# Fitting a nanobody to a heme oxygenase

The surface covered by the binder spanned several β-strands of a staphylobilin-producing heme oxygenase from Pseudomonadota, together with neighboring helices and a long, proline-containing loop. It presented a mixture of aromatic, aliphatic and polar side chains.

Target sequence: MYLTMNRFRVTRGQEQAFEDMWAARDSHLKEVEGFVAFHLVKGAVEDDHTLYASHTTWRDKASFEAWTKSEAFRKAHSGVRPNVDLYQGPPVLEVFESVLDLT

The binder was a nanobody of 121 residues.

Starting sequence: DVQLVESGGGLVQAGGSLRLSCAASGFTELVTVWYWGRQAPGKGREWVSDIDFIEGGIYYASSVKGRFTISRDNAKNTLYLQMNNLKPEDTALYYCVKRYLGKNRKTEDVWGQGTQVTVSS

Predicted starting complex, target first:
Amino acid sequence: MYLTMNRFRVTRGQEQAFEDMWAARDSHLKEVEGFVAFHLVKGAVEDDHTLYASHTTWRDKASFEAWTKSEAFRKAHSGVRPNVDLYQGPPVLEVFESVLDLT
Amino acid sequence: DVQLVESGGGLVQAGGSLRLSCAASGFTELVTVWYWGRQAPGKGREWVSDIDFIEGGIYYASSVKGRFTISRDNAKNTLYLQMNNLKPEDTALYYCVKRYLGKNRKTEDVWGQGTQVTVSS
Repeated sequence: MYLTMNRFRVTRGQEQAFEDMWAARDSHLKEVEGFVAFHLVKGAVEDDHTLYASHTTWRDKASFEAWTKSEAFRKAHSGVRPNVDLYQGPPVLEVFESVLDLT
Repeated sequence: DVQLVESGGGLVQAGGSLRLSCAASGFTELVTVWYWGRQAPGKGREWVSDIDFIEGGIYYASSVKGRFTISRDNAKNTLYLQMNNLKPEDTALYYCVKRYLGKNRKTEDVWGQGTQVTVSS
């Protein structure tokens, strides 16, 4: 499996606004070939931010890369809206390839 | 060989406007973020605005929201920053950064040299 984690440093006090933005999102992600699972996860609470990540599991690297080039990806990104004070900086993508899967 | 070249900086009166360009040359595999940052004299680097290619969306720092607009032209491989209603506190070296996923599962950054913006009162 291929796991992606796009990490966001969410400004303290903006956690609910960030979560609401994600909950309102129509990504069509469940319809994408090779999609396995998605979790929006909340992590460490720091002085100036709360860490969040979009944690997506893909069948393989090729499925993830095909999605980034697809029309479904473009449709999910077409509704650009400025977000007030949500982030402390640009997101950081981390990727992992599983070497052991226990299900 | 990926390079970023910023242009469009200069001296402008408070309340004025500038449009910055960041022209990219060369190929990056998977772009994850393309963003503008700035560094004022004697201060640390500050994120200004980005385009997120993974989750989508355009985001702004609170200090520039409503005054600055980020955009890109895919055909020209160029990122833009339209800066309106400029203030003296916007004086900084403005630089663009293209973040991409490299072959070793490592995220890499390409940095431009920057373009100076000076806003006089």

All structures and binding effects described here were inferred by computation, and none was measured. Residues are numbered sequentially along each chain, without an antibody numbering scheme. Each variant was compared with its parent, the best design up to that point.

## L101F

After L101F, the binder showed a large loss in predicted affinity. In CDR3 of the parent, L101 rested against target V95. The phenylalanine variant could not be placed on the target with confidence, so poor accommodation of the larger ring was only a possible explanation. Leucine was retained.

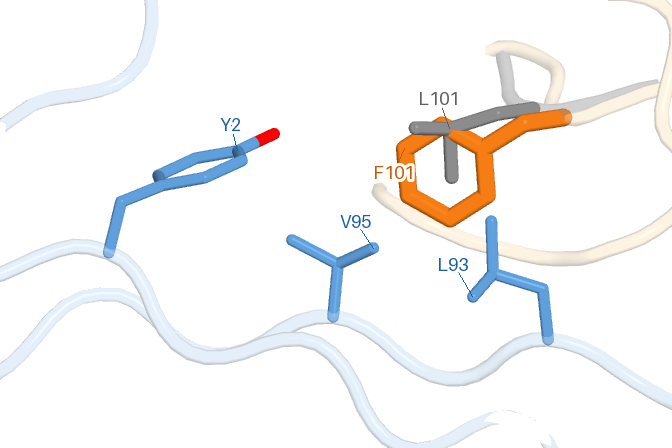
L101F beside target Y2, L93 and V95, with the old side chain gray, the new one orange and target residues blue. Here and below, any dashes link polar atoms that lie close in one sampled model; the discussion ignores those that don't recur across predictions.

## T107N

T107N probably left the binder holding the target about as tightly as before. This CDR3 threonine only grazed target L93, whereas asparagine formed a hydrogen bond to its backbone. Elsewhere, binder S62 lost its packing against target D85. The new bond brought no clear net benefit, and the parent was kept.

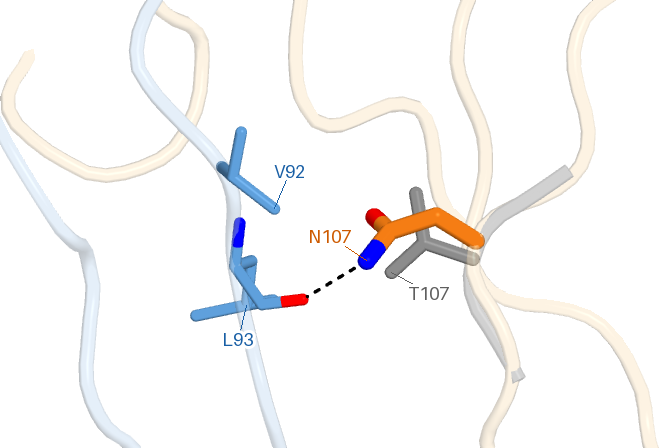
T107N beside target V92 and L93.

## F53L

In the F53L variant, predicted recognition of the target was better. The CDR2 phenylalanine had only brushed target F73 and H77, whereas leucine made a backbone hydrogen bond with H77. Binder V33 also gained contact with target P90, and binder D50 formed a hydrogen bond to target Y87. Removing an underused ring may have let the loop settle more closely. This variant became the parent.

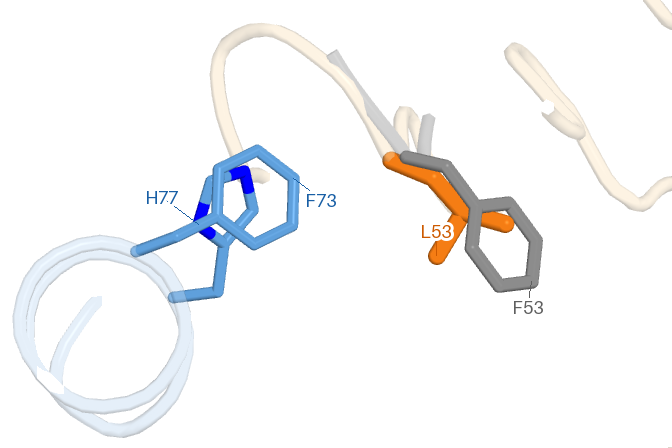
F53L beside target F73 and H77.

## L53Y and L101P

The affinity of the L53Y/L101P variant was estimated to be far lower than the parent's. Tyrosine kept the backbone bond to target H77 and added packing against F73, while proline shifted the CDR3 contact from target V95 to L93. The recently gained contacts of binder V33 and D50 disappeared, as did that of binder L30 with target F64. Either renewed bulk or a constrained backbone could have been responsible, and both substitutions were discarded.

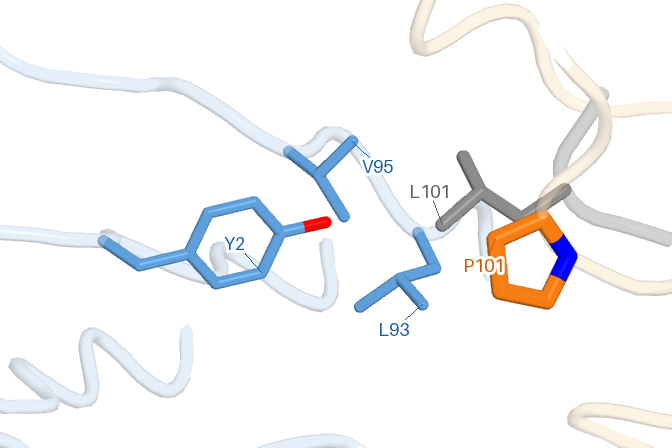
L101P beside target Y2, L93 and V95.

## V33T and D109E

The V33T/D109E variant was predicted to associate with the target far less readily than the parent. In CDR1, valine had packed against target P90 and P91, which threonine scarcely reached. Binder position 109, in CDR3, made no persistent contact as either aspartate or glutamate. The bond from binder D50 to target Y87 was also lost, and the pair was rejected.

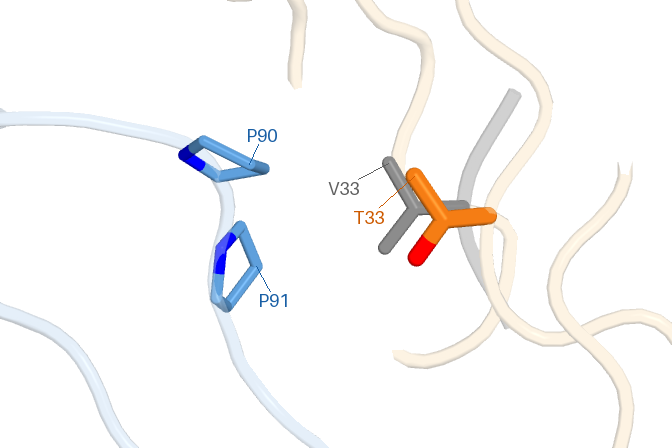
V33T, from the double variant, beside target P90 and P91.

## V33T

With V33T alone, engagement of the target was likely impaired. Packing against the two target prolines again faded, along with the bond from binder D50 to target Y87. Threonine resembles valine in shape but replaces a methyl group with a hydroxyl, presumably a poorer partner for nonpolar proline rings. The milder setback suggested that D109E had added to the previous one, although its contacts did not show how. Valine stayed.

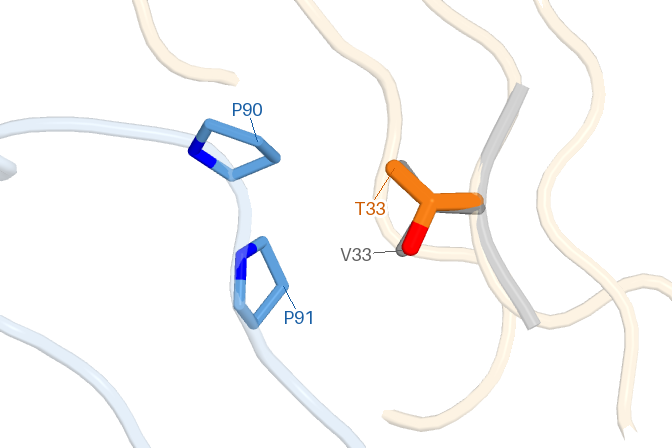
V33T alone beside target P90 and P91.

## D52N

After D52N, the binder showed a gain in computed affinity. The CDR2 aspartate had hydrogen-bonded to target N6 and packed against P91, yet asparagine only skimmed these residues, F8 and H77. Binder E55 took over the bond to target N6 while losing contact with F8.

The direct contacts of asparagine did not explain the gain. Removing a negative charge near binder D50 and E55 may have reduced repulsion or the cost of shedding water. D52N was carried forward.

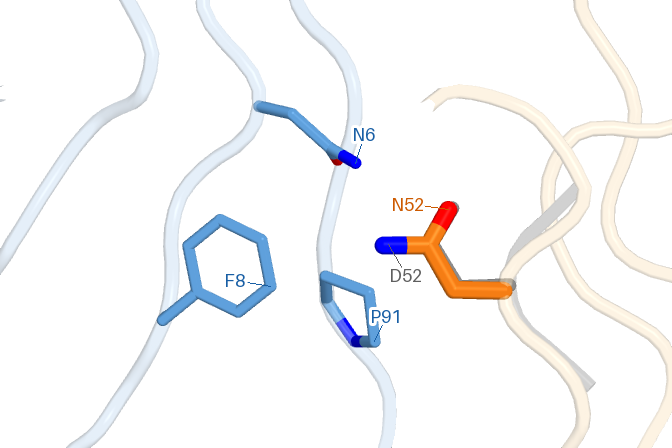
D52N beside target N6, F8 and P91.

## G57I and R105E

Together, G57I and R105E probably left the nanobody binding less tightly. In CDR2, isoleucine reached target M21 and W22, where glycine had only grazed V80. In CDR3, the charge reversal kept contact with target V95 but exchanged a salt bridge to E97 for one to K61 and a hydrogen bond to Y2. Binder D50, however, lost its hold on target Y87 and P90, which may have outweighed these additions. Neither substitution was kept.

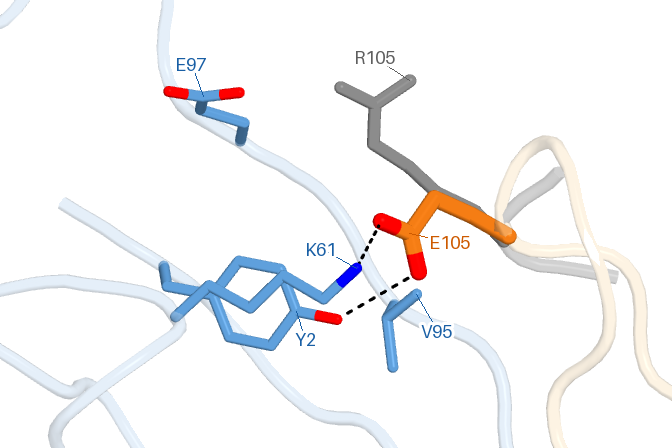
R105E beside target Y2, K61, V95 and E97.

## T32F and L53M

In the T32F/L53M variant, modelled recognition was much poorer. Phenylalanine in CDR1 retained threonine's contact with target L93 and added F64. Methionine retained the backbone bond to target H77 and added F73. Meanwhile, binder framework residue W47 lost target Y87 and Q88, and binder D50 lost its bond to Y87. Extra bulk against the helices may have tilted the binder away from the target loop. The parent was unchanged.

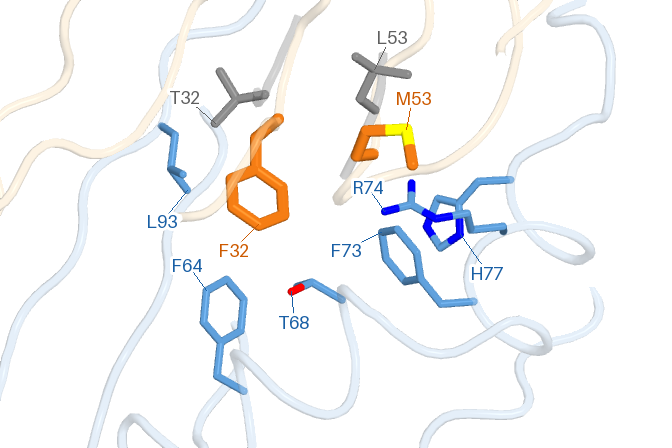
T32F and L53M among target F64, T68, F73, R74, H77 and L93.

## D50N

The D50N variant's affinity was estimated to be lower than the parent's. This CDR2 aspartate had hydrogen-bonded to target Y87 and packed against Y87 and P90, but asparagine kept only P90. Binder Y60 and R99 also lost bonds to the target backbone. A carboxylate is a strong acceptor for a tyrosine hydroxyl, which may explain why the exchange favored at binder position 52 was unfavorable here. Aspartate was retained.

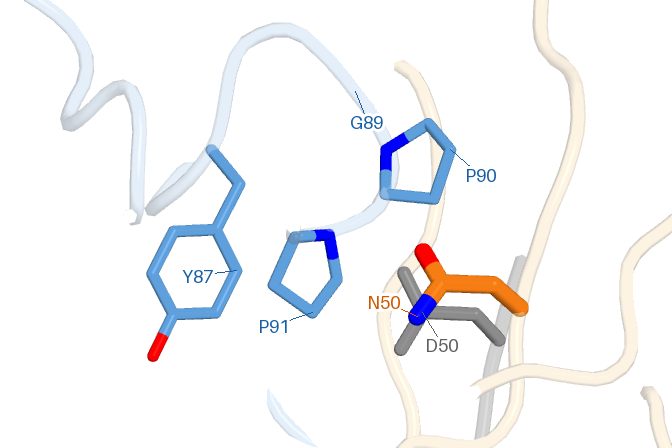
D50N beside target Y87, G89, P90 and P91.

## I54F and K106R

The I54F/K106R variant was predicted to associate more readily than the parent. In CDR2, isoleucine had contacted target W67 and L93. Phenylalanine kept both, added N6, F64 and F73, and made a backbone hydrogen bond with H77, while binder L53 and G56 lost theirs. In CDR3, arginine lay against target E94, whereas lysine had lacked a steady partner.

The ring plausibly filled an aromatic pocket more completely, although this comparison could not divide the credit. Both substitutions passed into the new parent.

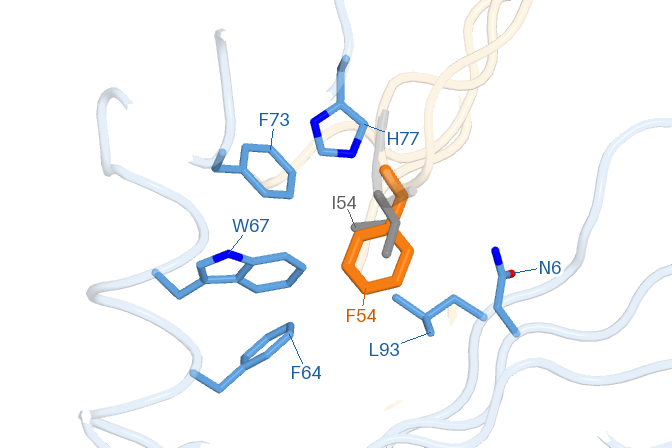
I54F among target N6, F64, W67, F73, H77 and L93.

## L53P

When the binder took on L53P, its engagement was expected to be severely impaired. Proline, like leucine, made only glancing contact with target F73 and H77, but binder D50 lost its contacts with target Y87 and P90. Proline restricts backbone rotation and lacks an amide hydrogen, so it may have distorted CDR2. Leucine remained.

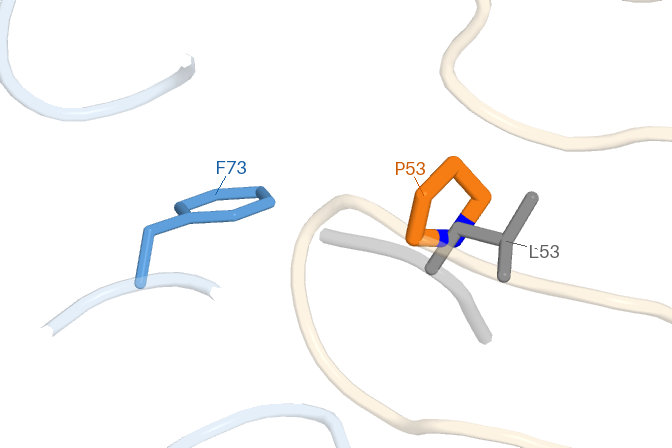
L53P beside target F73.

## G56E

After G56E, predicted affinity fell steeply. The CDR2 glycine had lightly touched target R25, H77 and V80, and glutamate made similarly slight contact with A76, H77 and V80. Binder W47 and D50 both lost their grip on target Y87. The loop may have needed glycine's flexibility, and the added charge found no salt bridge in compensation. The substitution was dropped.

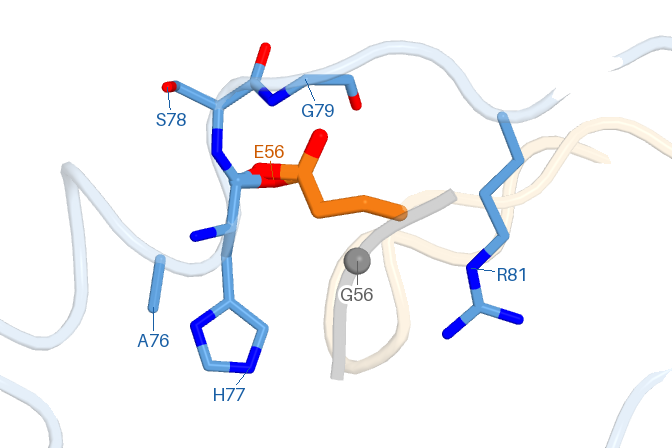
G56E beside target A76, H77, S78, G79 and R81.

## Y35M

Y35M probably left binding about as tight as in the parent. Both tyrosine and methionine at this CDR1 position lay against target P90, and no other contacts changed. A nonpolar surface thus appeared sufficient, with no evident need for the ring or its hydroxyl. In the absence of a clear gain, tyrosine was kept.

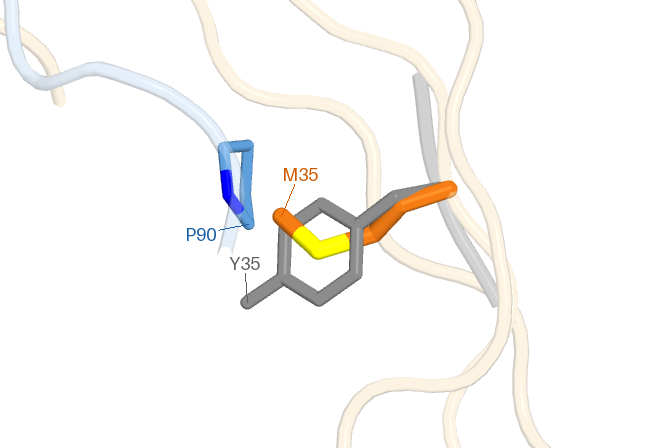
Y35M beside target P90.

## R99K

In the R99K variant, computed recognition was far poorer. The CDR3 arginine had hydrogen-bonded to the backbone of target P90 and P91, whereas lysine merely rested against P90. Binder V33 also lost target P91, and binder D50 lost target Y87. Lysine preserved the charge, but its single amino group apparently could not replace the broad array of hydrogen-bond donors on arginine, which was retained.

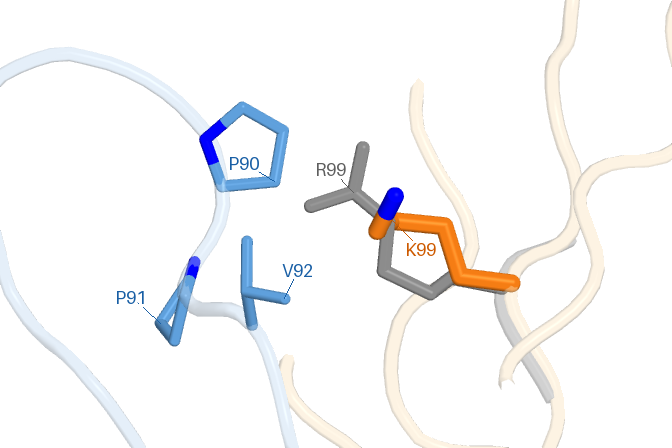
R99K beside target P90, P91 and V92.

## F54H

The F54H variant's affinity was estimated to be far below the parent's. Histidine still contacted target N6, F64, W67 and L93 but lost F73 and the backbone bond to H77. Binder D50 and I58 also lost their bonds to target Y87 and N83, respectively. A smaller, more polar ring was presumably ill suited to this largely hydrophobic pocket, and phenylalanine stayed.

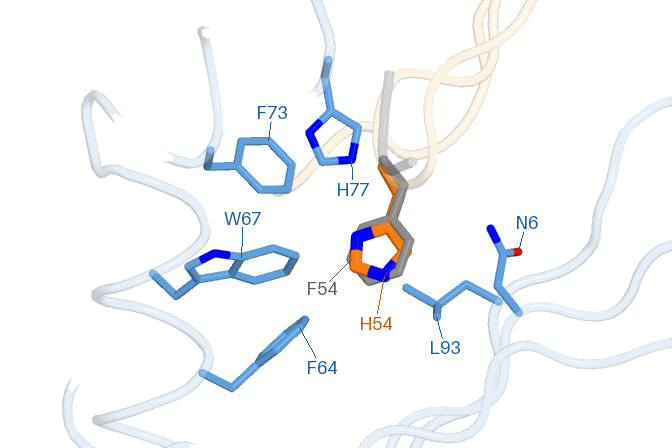
F54H among target N6, F64, W67, F73, H77 and L93.

## E55Q and G56Y

The E55Q/G56Y variant was predicted to associate much less readily. In CDR2, glutamine kept glutamate's packing against target F8 and W22 and bonded to R25, but lost the hydrogen bonds to N6, S54 and H77. Tyrosine, unlike glycine, packed against target R25 and A76 and made a backbone bond with R81. Binder Y59 lost target M21 and N83. The disrupted polar network, the loss of glycine, or both could have caused the decline. Neither substitution was adopted.

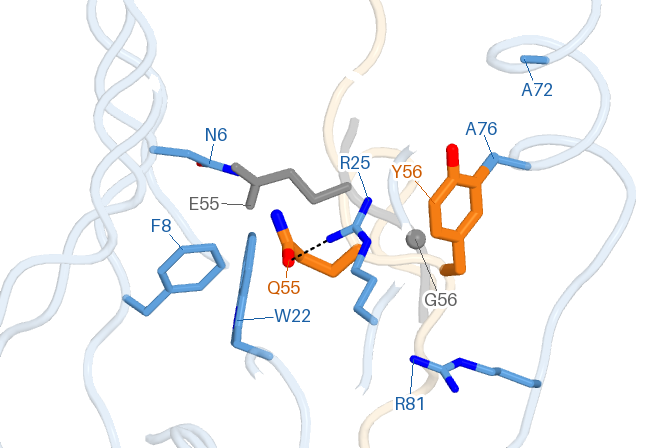
E55Q and G56Y among target N6, F8, W22, R25, A72, A76 and R81.

## F54I and E55D

With F54I and E55D, engagement was likely to be greatly impaired. Of phenylalanine's partners, isoleucine kept only target W67. Aspartate contacted target W22 and formed a salt bridge with R25, but lacked glutamate's contacts with N6, F8, S54 and H77. Both smaller side chains seemed to fall short of their former partners, although their separate effects were unresolved. The parent was retained.

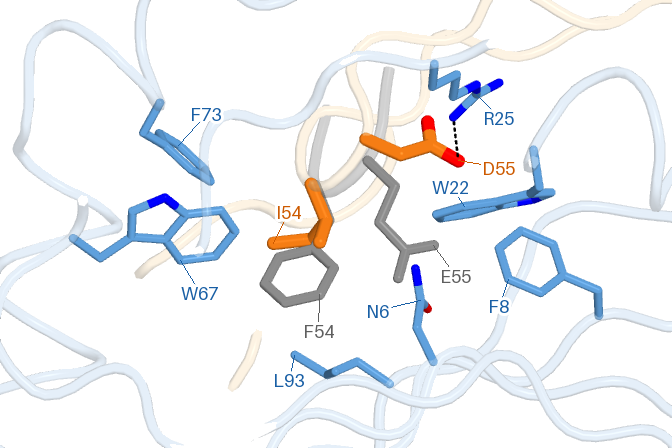
F54I and E55D among target N6, F8, W22, R25, W67, F73 and L93.

## The resulting design

The best design overall carried D52N, F53L, I54F and K106R. It was predicted to bind far better than the starting nanobody, and its interface was modelled with confidence.

Final sequence: DVQLVESGGGLVQAGGSLRLSCAASGFTELVTVWYWGRQAPGKGREWVSDINLFEGGIYYASSVKGRFTISRDNAKNTLYLQMNNLKPEDTALYYCVKRYLGKNRRTEDVWGQGTQVTVSS

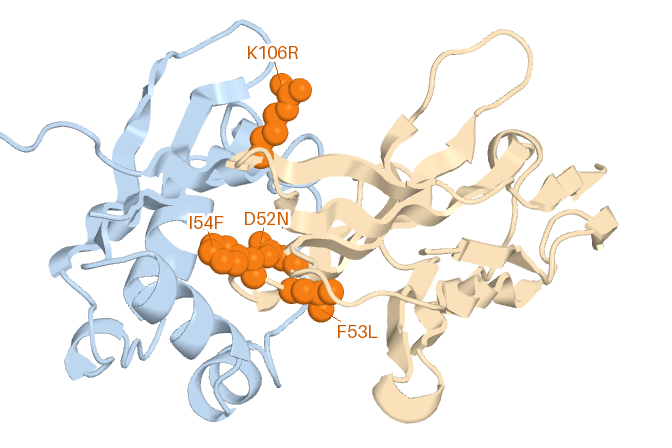
The whole final complex, with the target pale blue, the binder pale orange and side chains that differ from the start as orange spheres.

## What the target favors in a binder

In CDR2, the predictions favored a nonpolar aromatic ring at binder position 54, facing target F64, W67, F73 and L93. Beside it, glutamate at 55 reached target N6 and S54, although its replacements were tested only alongside other substitutions. The preferred supporting residues made little contact themselves: neutral asparagine at 52, leucine at 53 and glycine at 56.

Along the target loop from Y87 to P91, the favored binder offered aspartate at 50 to the tyrosine, nonpolar surfaces at 33, 35 and 47 to the prolines, and arginine at 99 to the backbone. Binder L101, R105, R106 and T107 covered the adjoining target strand from L93 to E97.

The predictions disfavored added polarity at binder positions 33 and 54, proline at 53, glutamate at 56, phenylalanine at 101, and even the conservative substitutions D50N and R99K. Many poorer variants lost the bond between binder D50 and target Y87, so new contacts appeared most useful when they left the hold on that loop intact.